Mutations in a nanobody designed against a phage tail assembly protein

The target is a phage tail assembly protein from Sutterella wadsworthensis, or possibly one domain of it.

Target sequence: MKYELKHPIEHAGEKISELDLKEPTTKMCKQLGMPYTVDLDGMPHLNTAVCAAYISKLAGLPPSIIEILALKDFNVLCWMVMGFFGEGAE

Starting nanobody, numbered sequentially like the target: EVQLQASGGGFVQPGGSLRLSCAASGYFLRRFGMGWFRQAPGKEREFVSAIGRRRGGRTYYADSVKGRFTISRDNSKNTVYLQMNSLRAEDTATYYCAPYFLFGGRFIPIPYGYWGQGTQVTVSS

This is the structural model for those sequences.
Amino acid sequence: MKYELKHPIEHAGEKISELDLKEPTTKMCKQLGMPYTVDLDGMPHLNTAVCAAYISKLAGLPPSIIEILALKDFNVLCWMVMGFFGEGAE
Amino acid sequence: EVQLQASGGGFVQPGGSLRLSCAASGYFLRRFGMGWFRQAPGKEREFVSAIGRRRGGRTYYADSVKGRFTISRDNSKNTVYLQMNSLRAEDTATYYCAPYFLFGGRFIPIPYGYWGQGTQVTVSS
């Protein structure tokens, strides 16, 4: 699943303007956990630390790229990660 | 920042019809299905209808609107429509469109920065 960054970043001397998030695996989920918590009313909430780990692994980029992402791009990517774990509107 | 524009509201008599449109922008919105939500004064926002992101995607309706409302999608225009027939006074609300995901059988609108002011629908004699 591809996402064009609103604010391109630079990594290893190259400009990155797009991330391609691969689909998470069950093994990945066992290692990283769910990218959300569930409140007392059963509503899911982003877990941004876990979302960041998924973004790194699914894009194939080191964790340090999370710190240079624009906040609005990071927010969209967190919701894209969350979307892999919902039933999805297929 | 508003990336969704809901339009087509207005004043209508009971039994009347309106068609709402939601123009979406951004690559992100093609990853999710689209839904209609409404909020009447003094009430919490409630789910109205939803459609999946794929061609031929499933449609969903709240019980209160089944048989009266029809959701549709034109992927070439990135636009979702809500045809509202047989309107009733209880349908009076501000209508919003938003991307959603299903969680535990619930339609969770994706919050944060995507919703506009909505479009007012008023059903009154």

All structures and binding outcomes described here are computational predictions rather than assay measurements.

The first mutant is Y112R, in CDR3. The starting design, which serves as the baseline, has no reliable modelled pose, so Y112 has no assignable partner. Predicted affinity stands level with the baseline. The pose stays uncertain with arginine, and the mutation is dropped.

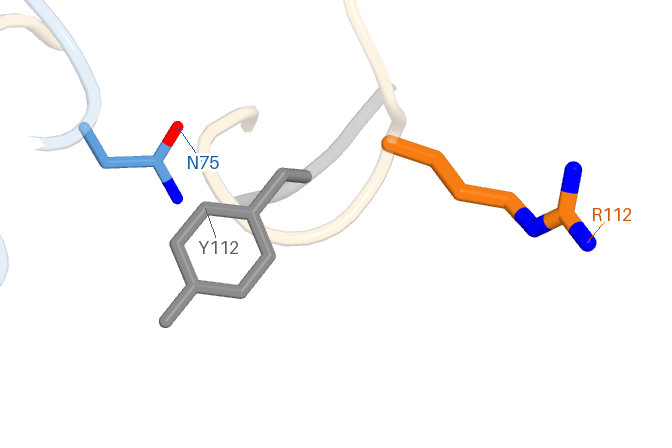
Y112R is shown near target N75, with the old side chain gray, the new one orange and target residues blue. Here and below, any dashes link polar atoms that lie close in one sampled model; the text counts only contacts that most of the models share.

G57H adds a side chain in CDR2, where the glycine has no defined contacts. The prediction shows no departure from the baseline. Histidine leaves the binding mode unresolved and is not kept.

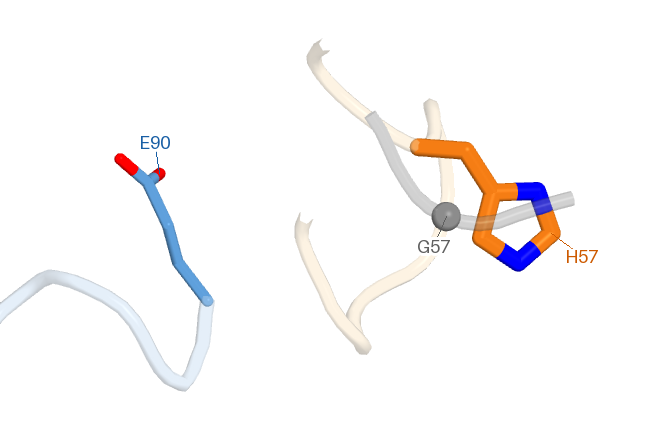
G57H is shown with target E90.

Y114V shrinks a CDR3 aromatic whose partners are likewise unknown. The mutant is predicted to be an equivalent binder. With neither version convincingly docked, this says little about the position, and tyrosine stays.

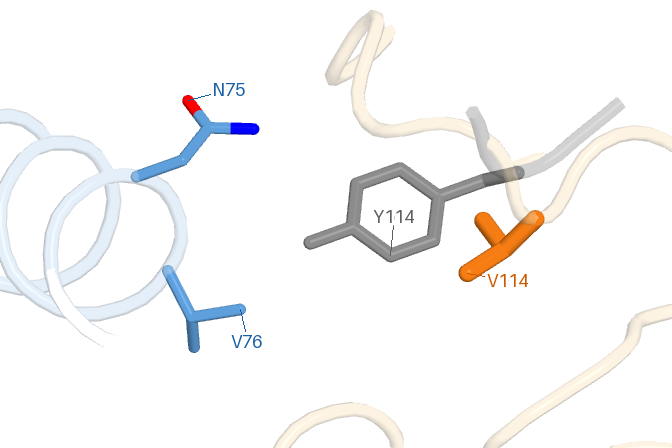
Y114V is shown with target N75 and V76.

I108Y replaces a CDR3 isoleucine that has no established contacts. Computed affinity matches the baseline. The tyrosine rests against target M43 and P44, a plausible nonpolar surface for a ring, but brings no evident benefit and is set aside.

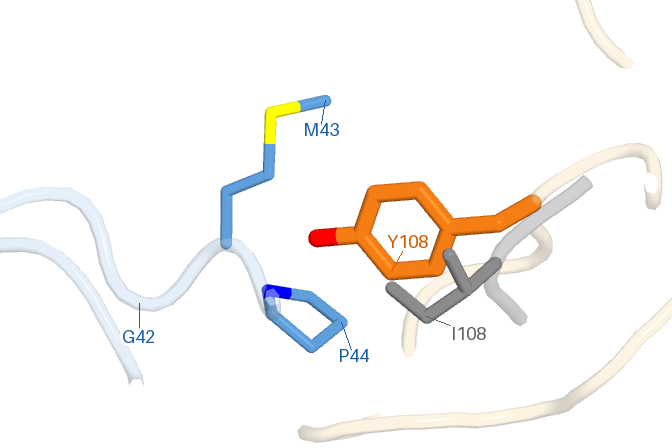
I108Y is shown with target G42, M43 and P44.

F101L exchanges a CDR3 ring, also without reliable contacts, for an aliphatic side chain. No change in affinity is predicted. The pose is still unsettled, and F101 remains.

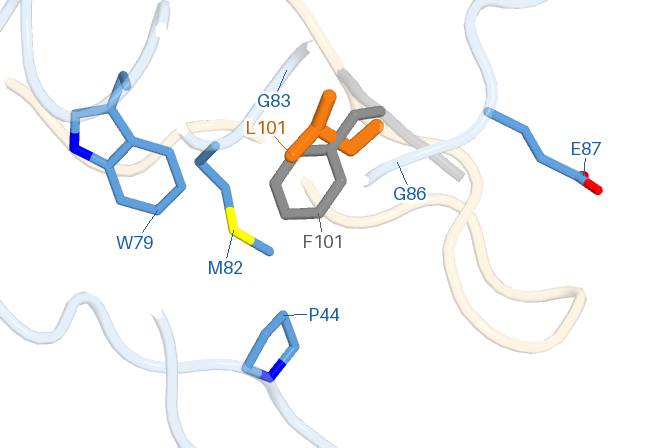
F101L is shown with target P44, W79, M82, G83, G86 and E87.

G52T/F101G/F103D alters one CDR2 and two CDR3 residues, none with a defined partner. The predicted verdict is an impaired binder, and the set is rejected. No dependable pose emerges to explain this. Losing two hydrophobic rings may matter, but the mutations cannot be judged separately.

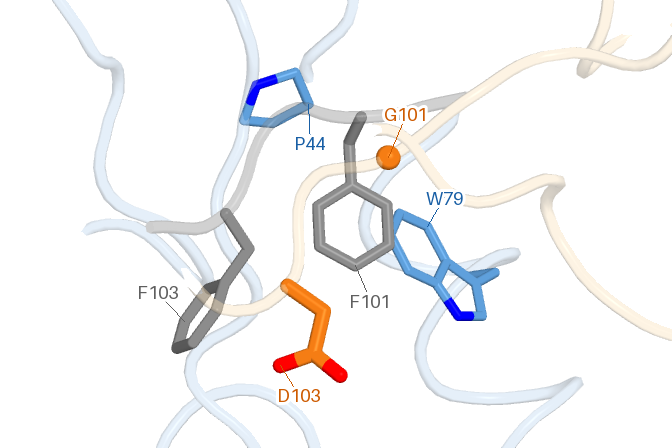
F103D and F101G are shown with target P44 and W79, with the old binder overlaid on the new pose.

I110P puts proline in place of another CDR3 residue with no assignable contacts. Predicted affinity stands far above the baseline, and this mutant becomes the new baseline. A credible pose appears, with P110 lying against W79 on a target helix. Removing the bulky isoleucine may allow the loop to settle around this tryptophan.

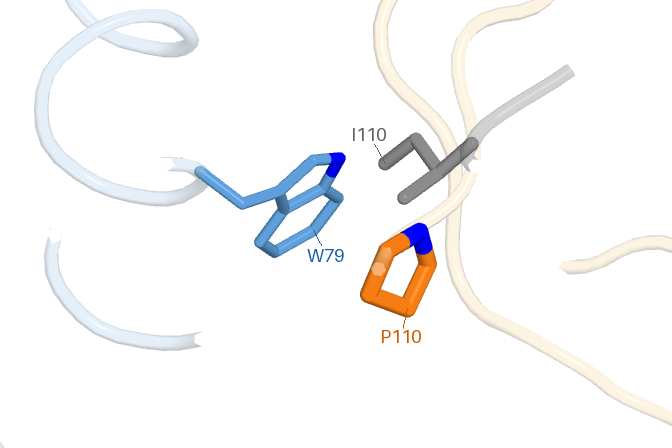
I110P is shown with target W79.

F101V/L102I/F103I changes consecutive CDR3 residues. In the baseline, F101 contacts target W79, M82, G83 and G86, L102 forms a backbone-to-backbone hydrogen bond with target E87, and F103 touches target Y36, V38 and P44. Predicted binding improves, and the set is carried forward. V101 retains target W79 and G83, I102 keeps the hydrogen bond and also packs against E87, and I103 meets target Y36, P44 and M82. The β-branched side chains may favor an extended backbone and a closer fit, although no single mutation can be credited.

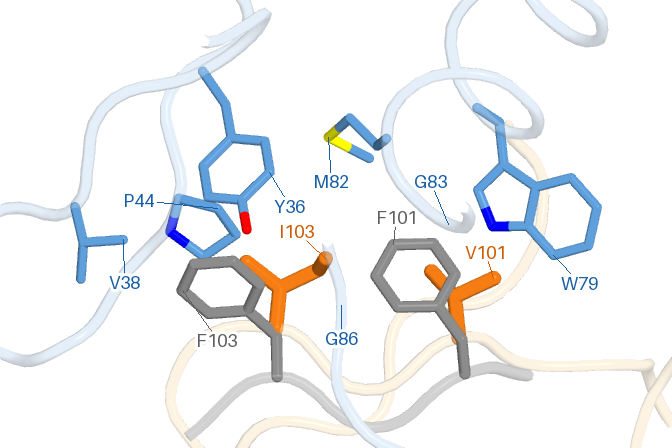
F103I and F101V are shown with target Y36, V38, P44, W79, M82, G83 and G86.

Y27A removes a CDR1 ring that only grazes target K2. The modelled result is an equivalent binder. Alanine makes no lasting contact, while binder F28 gains target Y3 and binder P111 loses target W79. The tyrosine appears to contribute little, but the baseline is retained.

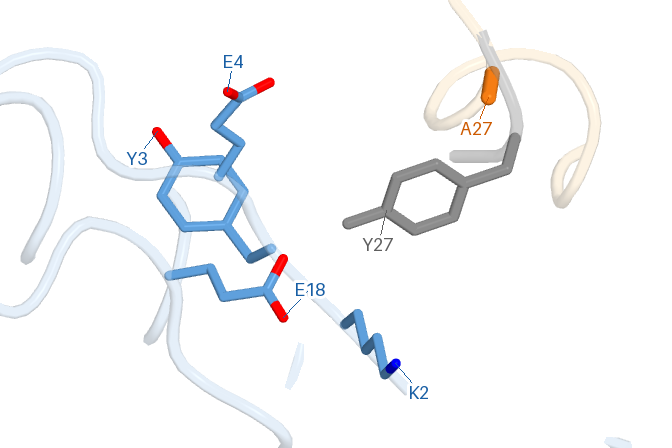
Y27A is shown with target K2, Y3, E4 and E18.

R106Y replaces a CDR3 arginine that hydrogen-bonds to the backbone of target D41 and G42 and lies against G42 and M43. Predicted affinity is level with the baseline. Tyrosine keeps the D41 bond, loses the G42 bond and extends its packing to target P44, while binder P111 loses target W79. The gains and losses may cancel, and the positive charge seems dispensable. Arginine stays.

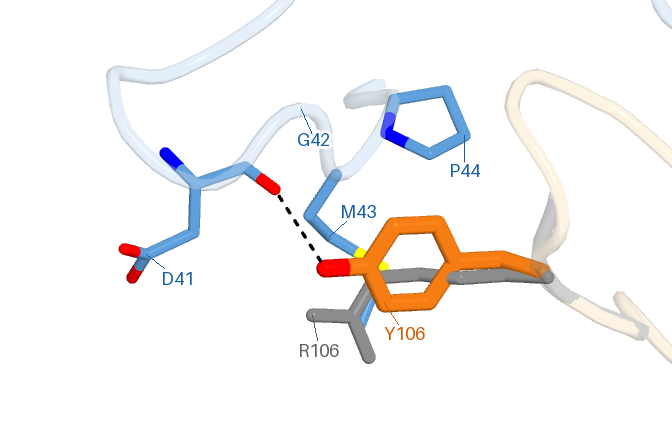
R106Y is shown with target D41, G42, M43 and P44.

G104L adds a side chain where CDR3 just brushes target G42. The prediction is an improvement, and the mutant becomes the baseline. Leucine packs against V38 on a target strand, probably covering nonpolar surface that glycine cannot reach. Binder F28 also gains target Y3, and binder R106 trades its hydrogen bond to target G42 for contact with P44.

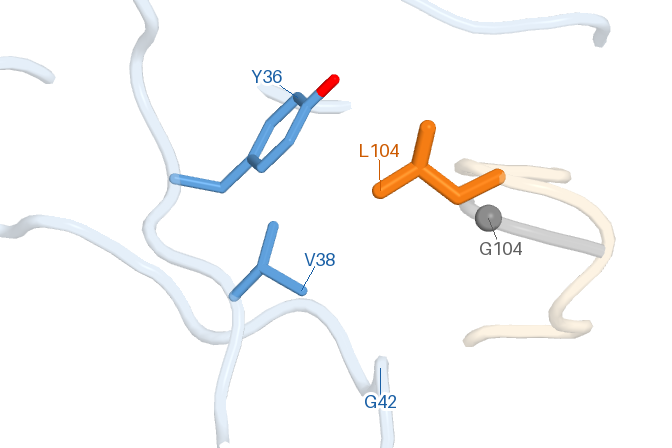
G104L is shown with target Y36, V38 and G42.

F107I/P109I/P111T alters the later part of CDR3. F107 has no persistent partner, P109 hydrogen-bonds through its backbone to target W79, and P111 rests on target N75 and W79. The mutant is predicted to be a severely impaired binder and is discarded. I107 still has no steady partner, and I109 and T111 only skim the tryptophan. Binder I108 gains packing on it, but binder P99 and V101 lose theirs, and binder F32 leaves target M1. Removing two prolines may reshape the loop, though this mutant cannot apportion the loss.

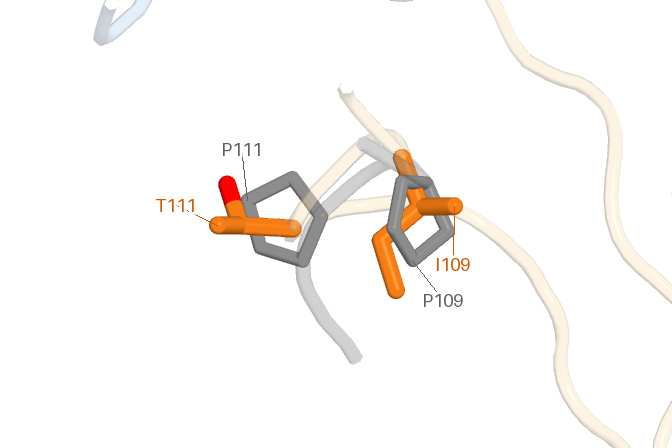
P111T and P109I are shown with the old binder overlaid on the new pose and no target residue near enough to draw.

P110G removes the ring that lies against target W79. Computed affinity stands level with the baseline. Glycine scarcely reaches the tryptophan, while binder P111 gains target V76. Neither the packing nor the rigidity of P110 appears essential, which suggests that its earlier benefit comes largely from removing isoleucine. Proline is retained.

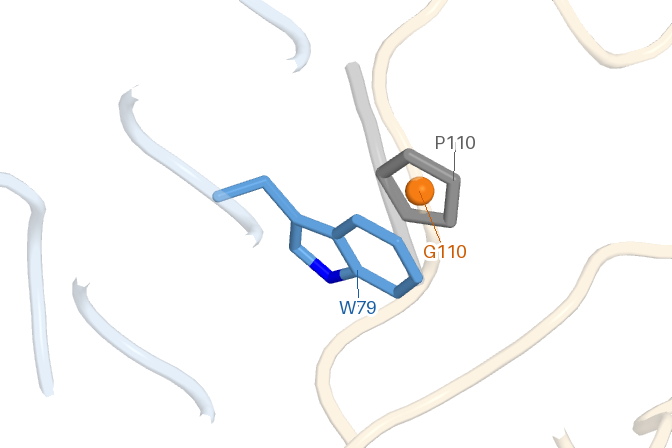
P110G is shown with target W79.

Y112F deletes the hydroxyl from a residue with no consistent target contact. Predicted binding does not depart from the baseline. Phenylalanine touches target N75, but a ring against a polar side chain probably adds little, and the mutation is not adopted.

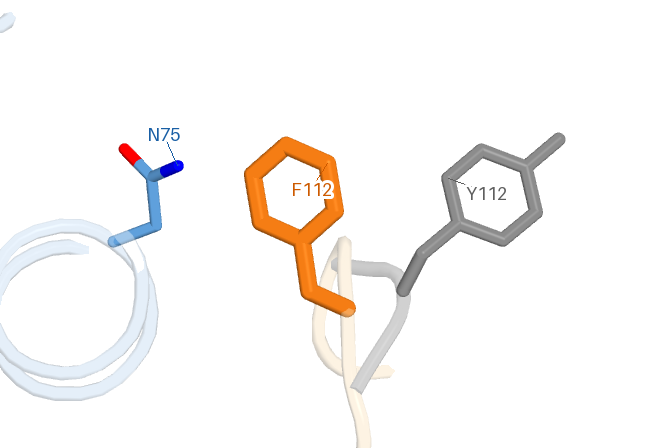
Y112F is shown with target N75.

P110L places a larger aliphatic side chain where proline contacts target W79. The predicted verdict is a weaker binder, so proline stays. Leucine sits on target G83 instead. Binder F32 and P99 lose target W79, and binder F28 moves from target Y3 to M1. Binder Y60 and V101 gain target A89 and G86, respectively, without making up the loss. With proline and glycine both outperforming a bulky residue, space here seems limited.

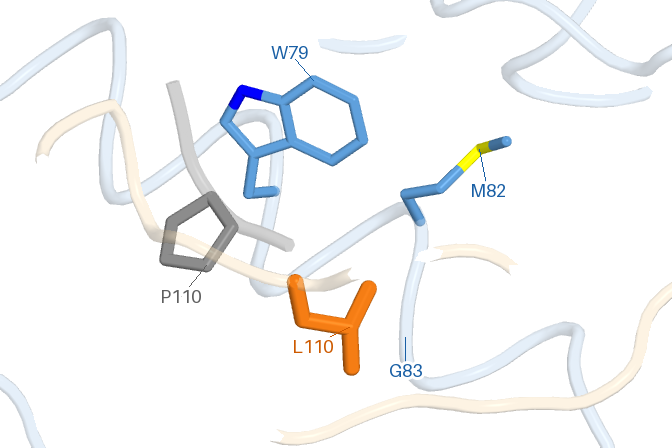
P110L is shown with target W79, M82 and G83.

P109I, now on its own, replaces the proline whose backbone hydrogen-bonds to target W79. Predicted affinity falls far below the baseline, and the mutation is rejected. The bond disappears, isoleucine hardly meets the tryptophan, and the pose shifts. Binder F28 loses target Y3 and M80, and binder F32 loses target M1. Binder Y27 picks up target M1 and M80, and binder R31 forms a salt bridge with target E23. Isoleucine has a backbone carbonyl too, so proline probably matters by holding that group in position. This mutation alone could account for the large decline of F107I/P109I/P111T.

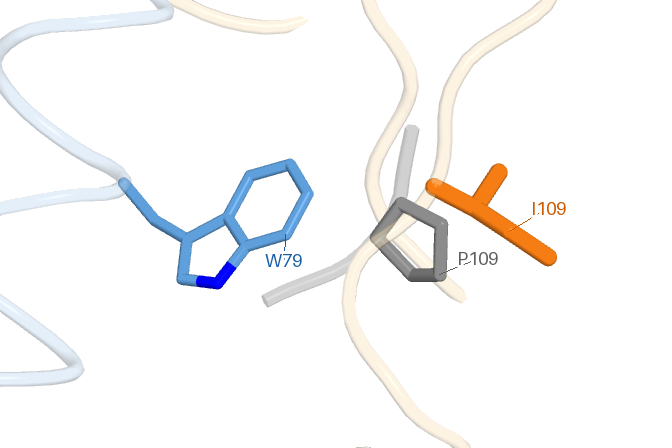
P109I is shown with target W79.

R53V shortens a CDR2 side chain that lightly touches target A89 and E90. No change in binding is predicted. Valine only brushes A89, suggesting that the arginine gains little from the nearby glutamate. The baseline is kept.

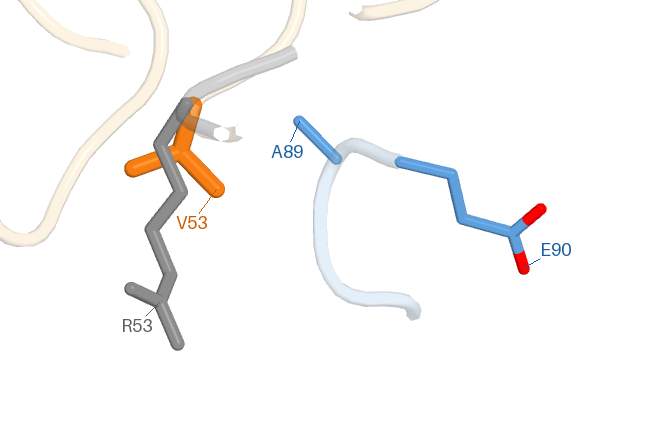
R53V is shown with target A89 and E90.

The best design carries F101V/L102I/F103I/G104L/I110P. It has a confidently modelled interface and is predicted to bind far better than the starting nanobody.

Final sequence: EVQLQASGGGFVQPGGSLRLSCAASGYFLRRFGMGWFRQAPGKEREFVSAIGRRRGGRTYYADSVKGRFTISRDNSKNTVYLQMNSLRAEDTATYYCAPYVIILGRFIPPPYGYWGQGTQVTVSS

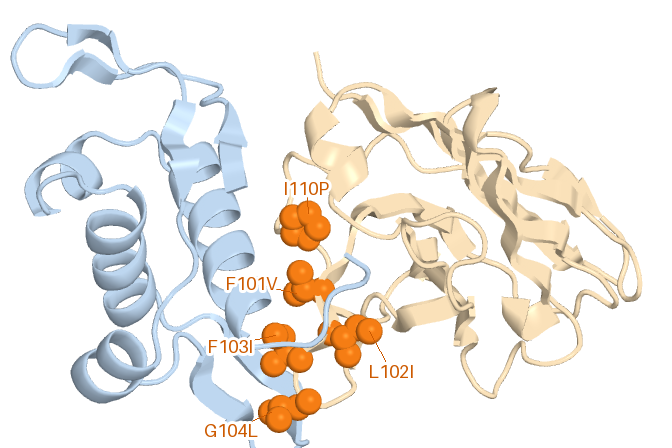
The final complex is shown with the target pale blue, the binder pale orange and side chains that differ from the start as orange spheres.

The predictions favor a largely hydrophobic interface centered on target W79, surrounded by binder F28, F32, P99, V101, P110 and P111 and hydrogen-bonded by the backbone of I108 and P109. They favor proline at binder position 109 and a compact residue, proline or glycine, at 110. Valine and isoleucine work as a group at 101–103, spanning target G83, E87, Y36, P44 and M82, and leucine at 104 covers target V38.

Around this core, binder R31 hydrogen-bonds to the backbone of target K2, and binder Y114 to target Y3. Either arginine or tyrosine at binder position 106 can bond to the backbone of target D41, and the substitutions tried at 27, 53 and 112 make little predicted difference. The changes to avoid are isoleucine at 109, bulky aliphatic side chains at 110 and, less certainly, stripping the hydrophobic side chains from 101 and 103.